A binder for bacterial gamma-glutamylcyclotransferase faces a mixed chemical problem at this site. Loops present hydrophobic side chains and backbone polar groups, with charged residues close by, so covering the greasy parts risks depriving their polar neighbours of water. Every structure here, and every gain, loss or lack of change, is a computational estimate rather than a measurement.

Target sequence: MADLLYFTFGSNMLQSQMRVRCPDARFRTTVRVDGYELCFPMISFTRGGMGVASIRHNKDAYVEGVVYEMTEDDFARMDRYENEGTKYRRANIKISGLEGVETYFSRLDDGHHYPPSEEYLNAVIQGATEHGLSEEYLQSLHQFRHKDGE

Starting minibinder, 70 residues: MKLSEEAIRRQRDSAREELARDVERFRAGELESDFFPPSTGPAVAAKLSEEEKERYVERVEARLRRYFRR

Predicted starting complex, target first:
Amino acid sequence: MADLLYFTFGSNMLQSQMRVRCPDARFRTTVRVDGYELCFPMISFTRGGMGVASIRHNKDAYVEGVVYEMTEDDFARMDRYENEGTKYRRANIKISGLEGVETYFSRLDDGHHYPPSEEYLNAVIQGATEHGLSEEYLQSLHQFRHKDGE
Amino acid sequence: MKLSEEAIRRQRDSAREELARDVERFRAGELESDFFPPSTGPAVAAKLSEEEKERYVERVEARLRRYFRR
């Protein structure tokens, strides 16, 4: 059977979270995907009405993340999490050197930025750190922090 | 890839509808604890009193109203 591949750029990079959601998933590699930017275009009820991550096309940007090898059951579980209330859509994403990679895009994107919670953003940053994403990319994630008094 | 004002309104109406469904399921105890993040989620969501659940809902709804007013 061919492996099922899942690309994540958000809180599913946090190993403790991913282990709960997809217990049989296995790390495959880290990747950089040119032509996309990380954004927070959609709110989530389970994240307190705060913004959650997606990617959108931007020819001048890139996103880094993690590719997992998934089982069919893992994807069924992830579909449940991401499609609960039809919030994310699963679709192919072209990643150099890999075939058949899927990721979750927000179904809703009005072009605005909805700030993520500190907890959510910390999960993204911790996951990125755990997998050794580039120092430049890690620093860029801090731009999404909510600042006191702003 | 700019959306028209009408397309933005449709996106926001859809977001309101999705939230209303989440609220109904949350009140009914039908949102499973594993949909919440492990670091904050299952024990917190599963242990909320009815009053705490309603405060959570109110906070989320107030955020949505604020976001879409602008």

At the start, binder Leu19, Asp22, Val23 and Phe26 on helix 1, Leu31 in a loop, and Tyr56, Val57 and Val60 on helix 3 surround target Phe45. Further along helix 3, Leu64 and Tyr67 meet target Ile43. Each design modifies the incumbent, the best sequence so far.

Against the starting design, E18D is predicted to give a better binder. On helix 1, Glu18 rests against target Lys87, whereas the shorter aspartate keeps the charge but only grazes Lys87 and Leu108. Binder Arg12 gains a hydrogen bond to target Tyr114, so the benefit may be indirect. This design becomes the incumbent.

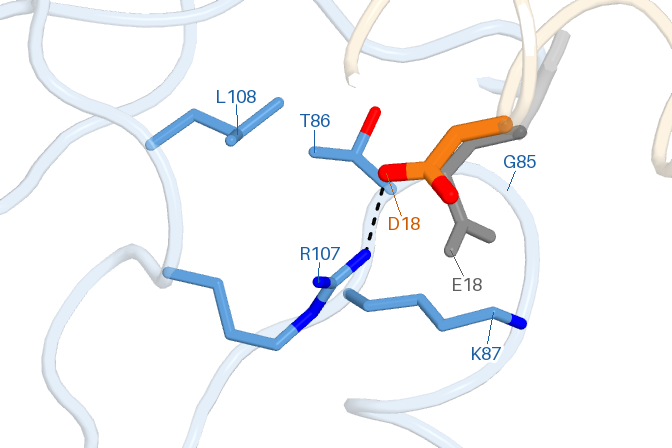
E18D near target Lys87 and Leu108, with the old side chain gray, the new one orange and target residues blue. These views use one predicted model apiece and draw its polar contacts as dashes; some don't hold up in repeat predictions, and the text doesn't count them.

When V23L and V57I are modelled together, the complex is strongly destabilized. Both valines touch target Phe45; Leu23 still does, but Ile57 has no lasting contact. The space around the ring may be too tight for larger side chains, though neither substitution can be blamed alone.

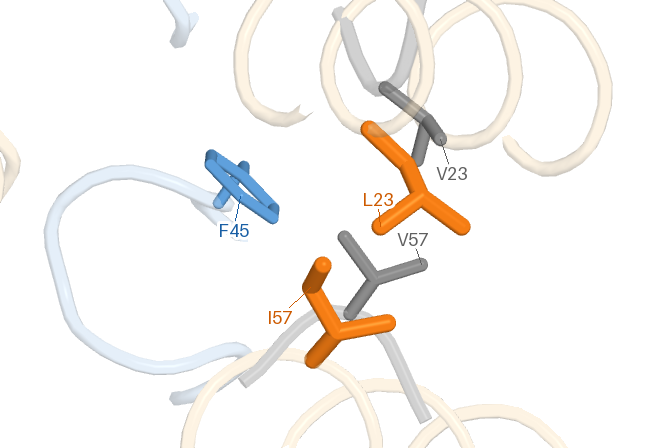
V23L and V57I beside target Phe45.

When L19V and Y56F are introduced into the incumbent, predicted binding is greatly weakened. The binder shifts, and its residue 19 trades target Phe45 for Ile43. Phe56 still lies against target Phe45 and Gly48 but lacks the hydroxyl that hydrogen-bonded to their backbone. Either loss could matter.

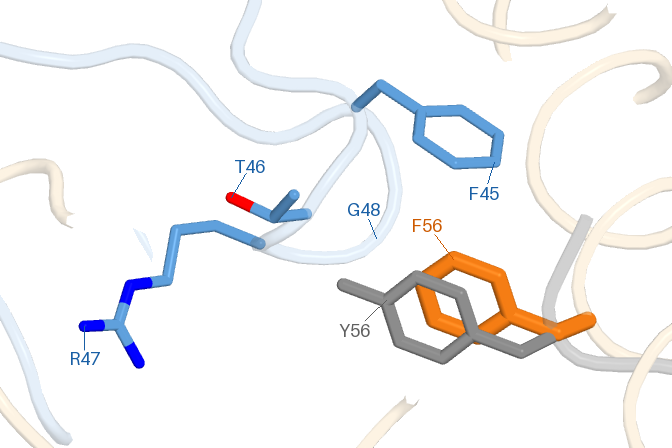
Y56F beside the target loop from Phe45 to Gly48.

The Q11Y substitution severely compromises predicted affinity. Gln11, on helix 1, fits against target Leu108, Asp109 and Asp110 and hydrogen-bonds to the Asp109 backbone. The tyrosine design cannot be placed reliably, so we can only infer that a bulky ring is a poor replacement for the slender amide.

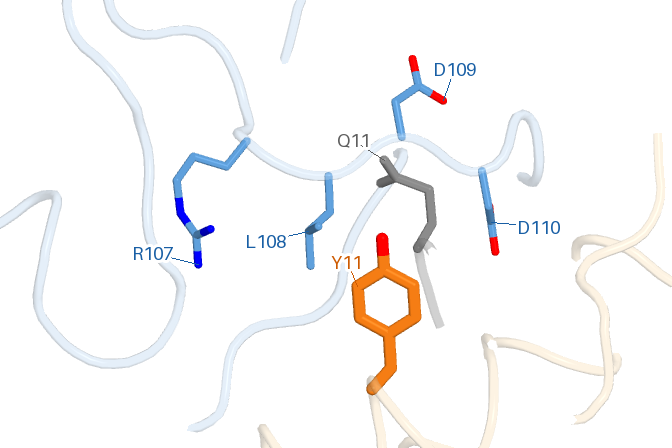
Q11Y laid onto the earlier pose, near target Leu108, Asp109 and Asp110.

The design with A15L and Y67V is computed to be a much weaker binder than the incumbent. On helix 1, Leu15 reaches target Ile43 and Leu108, where alanine only brushed Leu108. Val67, however, gives up the tyrosine's contacts with target Ile43, Tyr114 and Pro115, and the binder shifts. Losing that broad aromatic surface plausibly outweighs the added packing.

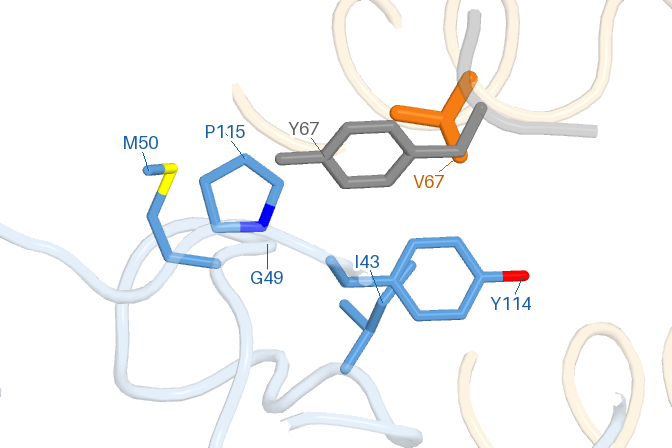
Y67V near target Ile43, Tyr114 and Pro115.

Against the target, the Y56W form is expected to perform far worse than the incumbent. Tryptophan keeps the hydrogen bond to the target's Phe45 backbone and adds contact with Thr46, but loses the bond to Gly48. Binder Arg12 also releases target Tyr114. An indole NH only donates, while a hydroxyl can donate and accept, which may suit this loop better.

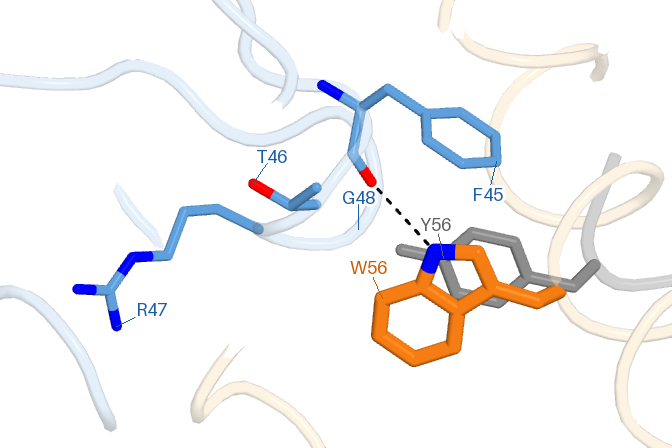
Y56W beside target Phe45, Thr46 and Gly48.

Compared with the incumbent, D22T with D34M is predicted to leave a much poorer binder. Residue 22 keeps target Phe45 but loses Gly85, and loop residue 34 exchanges a glancing contact with target Tyr81 for equally faint ones with Phe45 and Thr46. Binder Gln11 and Arg12 lose their polar links to the target. Removing negative charge near target Arg80 and Lys87 may contribute.

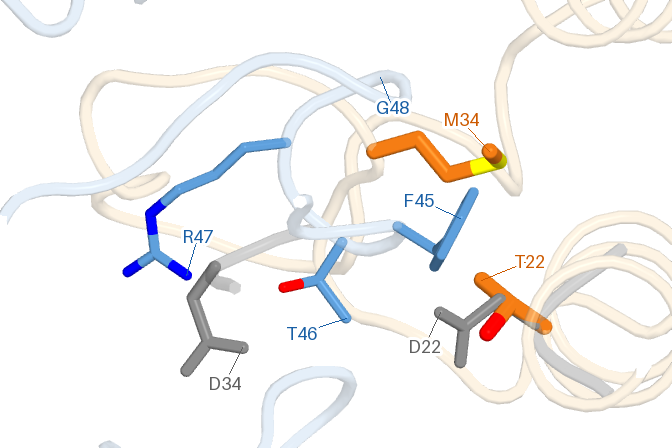
D34M and D22T near target Phe45 and Thr46, with the old binder laid onto the new pose.

When D22L is modelled alone, the complex is sharply destabilized. Leucine likewise keeps target Phe45 and loses Gly85, and the binder shifts. Both replacements at this position remove a carboxylate, suggesting that it calls for more than hydrophobic contact with the ring.

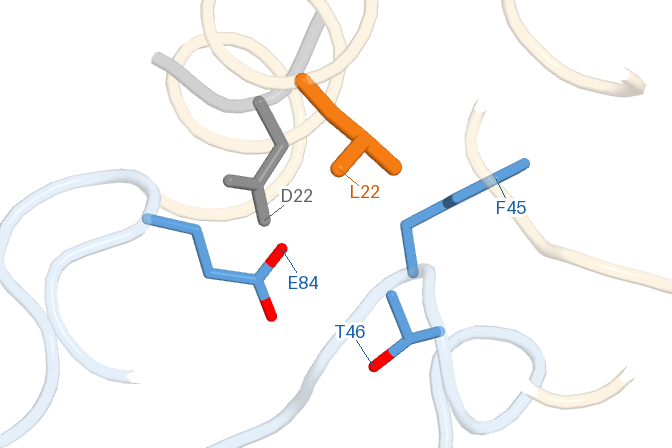
D22L near target Phe45 and Glu84, with the old binder laid onto the new pose.

When L64F enters the incumbent, predicted binding is essentially unchanged. Phenylalanine sits against target Ile43 as leucine did. Binder Arg12 gains a hydrogen bond to target His112, and binder Phe68 reaches Ile43, yet these additions bring no clear advantage. The substitution is not kept.

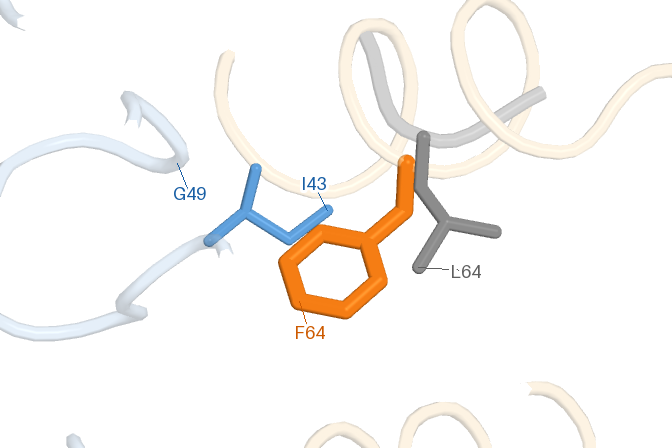
L64F beside target Ile43 and Gly49.

The pair P37L and Y56F leaves predicted affinity about where it was. In a shifted pose, binder loop residue 37 leaves target Arg47 for Gln17, Glu119, Tyr120 and Ala123, while residue 56 again loses its hydrogen bonds. The new packing may compensate, so the hydroxyl appears dispensable in at least one setting. The incumbent stays.

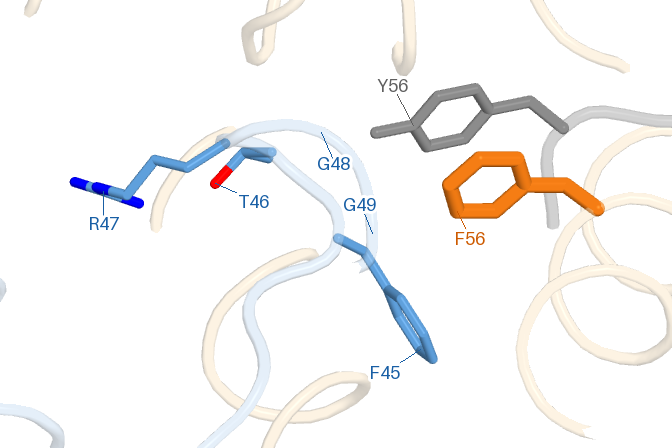
Y56F beside the target loop from Phe45 to Gly49.

The design with D18E and L64A is predicted to be a stronger binder than the incumbent. Restored Glu18 lies against target Lys87 again, and Ala64 only skims Ile43. Binder Asp34 gains a salt bridge to target Arg80 and packing against Tyr81, while binder Arg25 gains a hydrogen bond to the target's Glu84 backbone. Less bulk at position 64 may let the binder settle toward these partners. Both substitutions are carried forward.

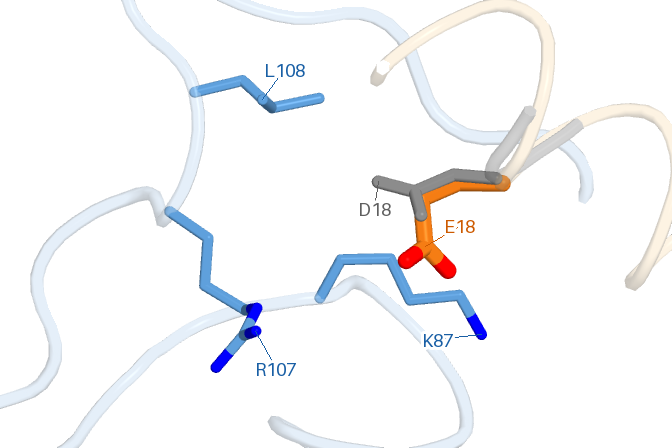
D18E near target Lys87, Arg107 and Leu108.

The form with V60N and R70H is expected to perform far worse than the new incumbent. Val60 touches target Phe45 and Gly48, whereas the binder's terminal Arg70 has no persistent partner. No dependable pose emerges. A polar amide in the hydrophobic cluster is the likelier culprit, although the pair does not isolate it.

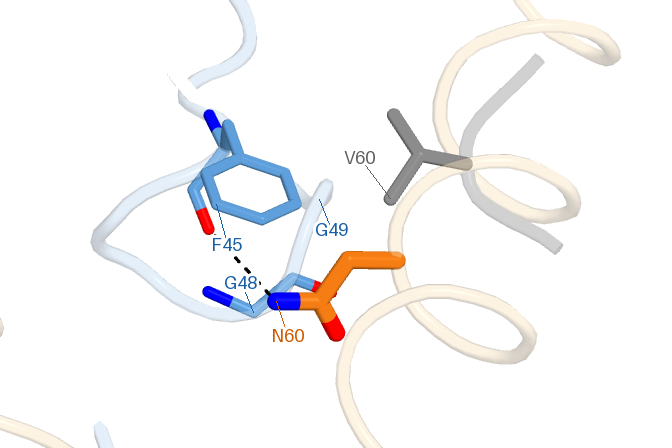
V60N near target Phe45, Gly48 and Gly49.

Against the incumbent, Y67W is predicted to make a much poorer binder. The larger ring keeps target Ile43 and Tyr114, loses Pro115 and reaches Phe45 and Met50. The binder shifts, breaking hydrogen bonds from its Arg25, Asp34 and Phe35 to target Glu84, Tyr81 and Arg47, respectively. Local packing seems to come at the expense of fit elsewhere.

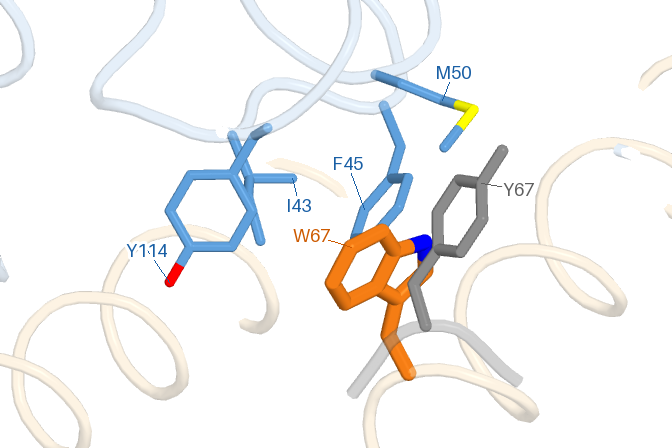
Y67W among target Ile43, Phe45, Met50 and Tyr114, with the old binder laid onto the new pose.

When V60G is modelled, the complex is greatly destabilized and its arrangement becomes uncertain. Glycine removes the side chain that met target Phe45 and Gly48, and its flexibility may also loosen helix 3. Together with the asparagine design, this suggests a need for nonpolar bulk here.

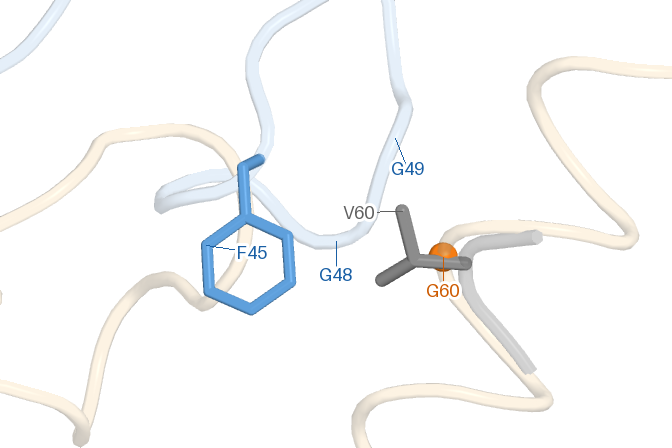
V60G laid onto the earlier pose, near target Phe45, Gly48 and Gly49.

When R25L and F26Y are introduced, predicted binding is much weakened. Binder Arg25 makes a salt bridge and a backbone hydrogen bond with target Glu84, despite the nearby positive charge of Lys87. Leu25 instead touches target Arg80 in a different pose, and Tyr26 loses the phenylalanine's hold on target Phe45. The lost charge, the added hydroxyl or both could be responsible.

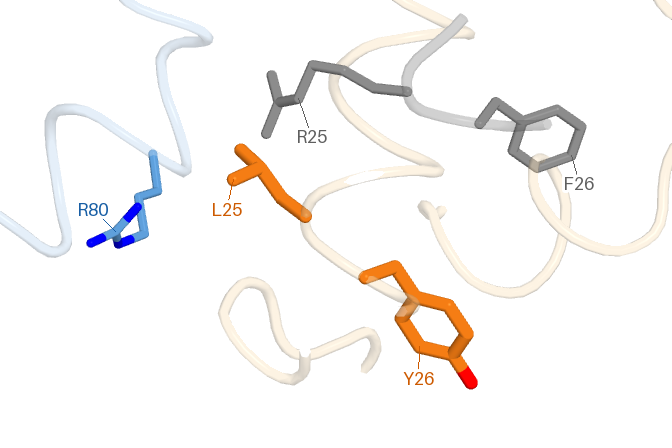
R25L and F26Y near target Arg80, with the old binder laid onto the new pose.

The combination of E18V and Y56W badly compromises predicted affinity. It removes the acid beside target Lys87 and the tyrosine that now hydrogen-bonds to the backbone of target Phe45, Thr46 and Gly48. The new pose is too uncertain to interpret. Since Y56W alone was already costly, valine's share is unknown.

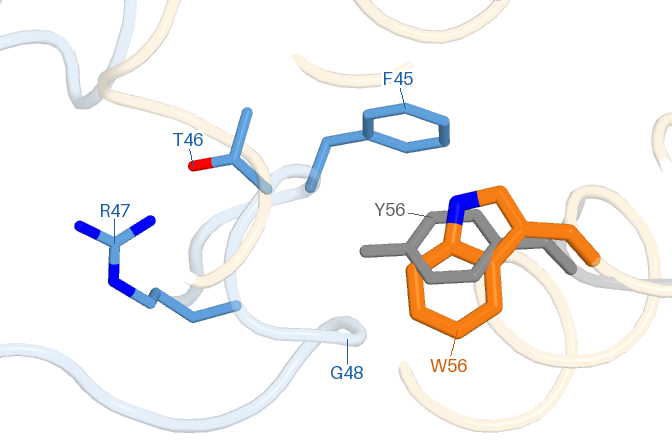
Y56W laid onto the earlier pose, near target Phe45, Thr46 and Gly48.

The best design overall is the one produced by D18E with L64A: MKLSEEAIRRQRDSAREELARDVERFRAGELESDFFPPSTGPAVAAKLSEEEKERYVERVEARARRYFRR

Because position 18 has returned to glutamate, it differs from the start only by L64A. That comparison isolates the substitution, which is predicted to improve binding greatly, with a confidently modelled interface. The contacts do not fully explain why, and simple crowding is doubtful because phenylalanine was tolerated there.

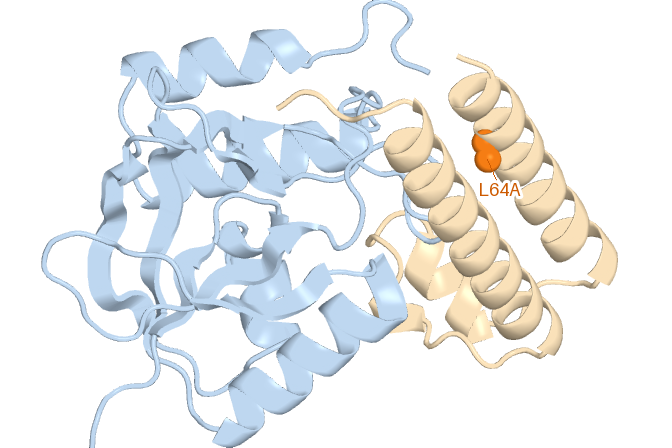
The final complex, with the target pale blue, the binder pale orange and the L64A side chain as orange spheres.

The predictions favor a binder that encloses target Phe45 in closely fitted nonpolar side chains: Leu19, Val23, Phe26, Leu31, Val57 and Val60. They favor tyrosine at binder position 56, to hydrogen-bond with that loop's backbone, and at 67, to cover target Ile43, Tyr114 and Pro115, with a small alanine nearby at 64.

Around this core, the preferred design keeps a polar rim. Binder Gln11 and Arg12 meet target Asp109 and Asp110, binder acids at 18 and 22 face Lys87, binder Arg25 pairs with Glu84, and binder Glu32 and Asp34 pair with Arg80. The predictions argue against tryptophan at binder position 56 or 67, tyrosine at 11, removing the charge at 22 or the side chain at 60, and enlarging 23 and 57 together.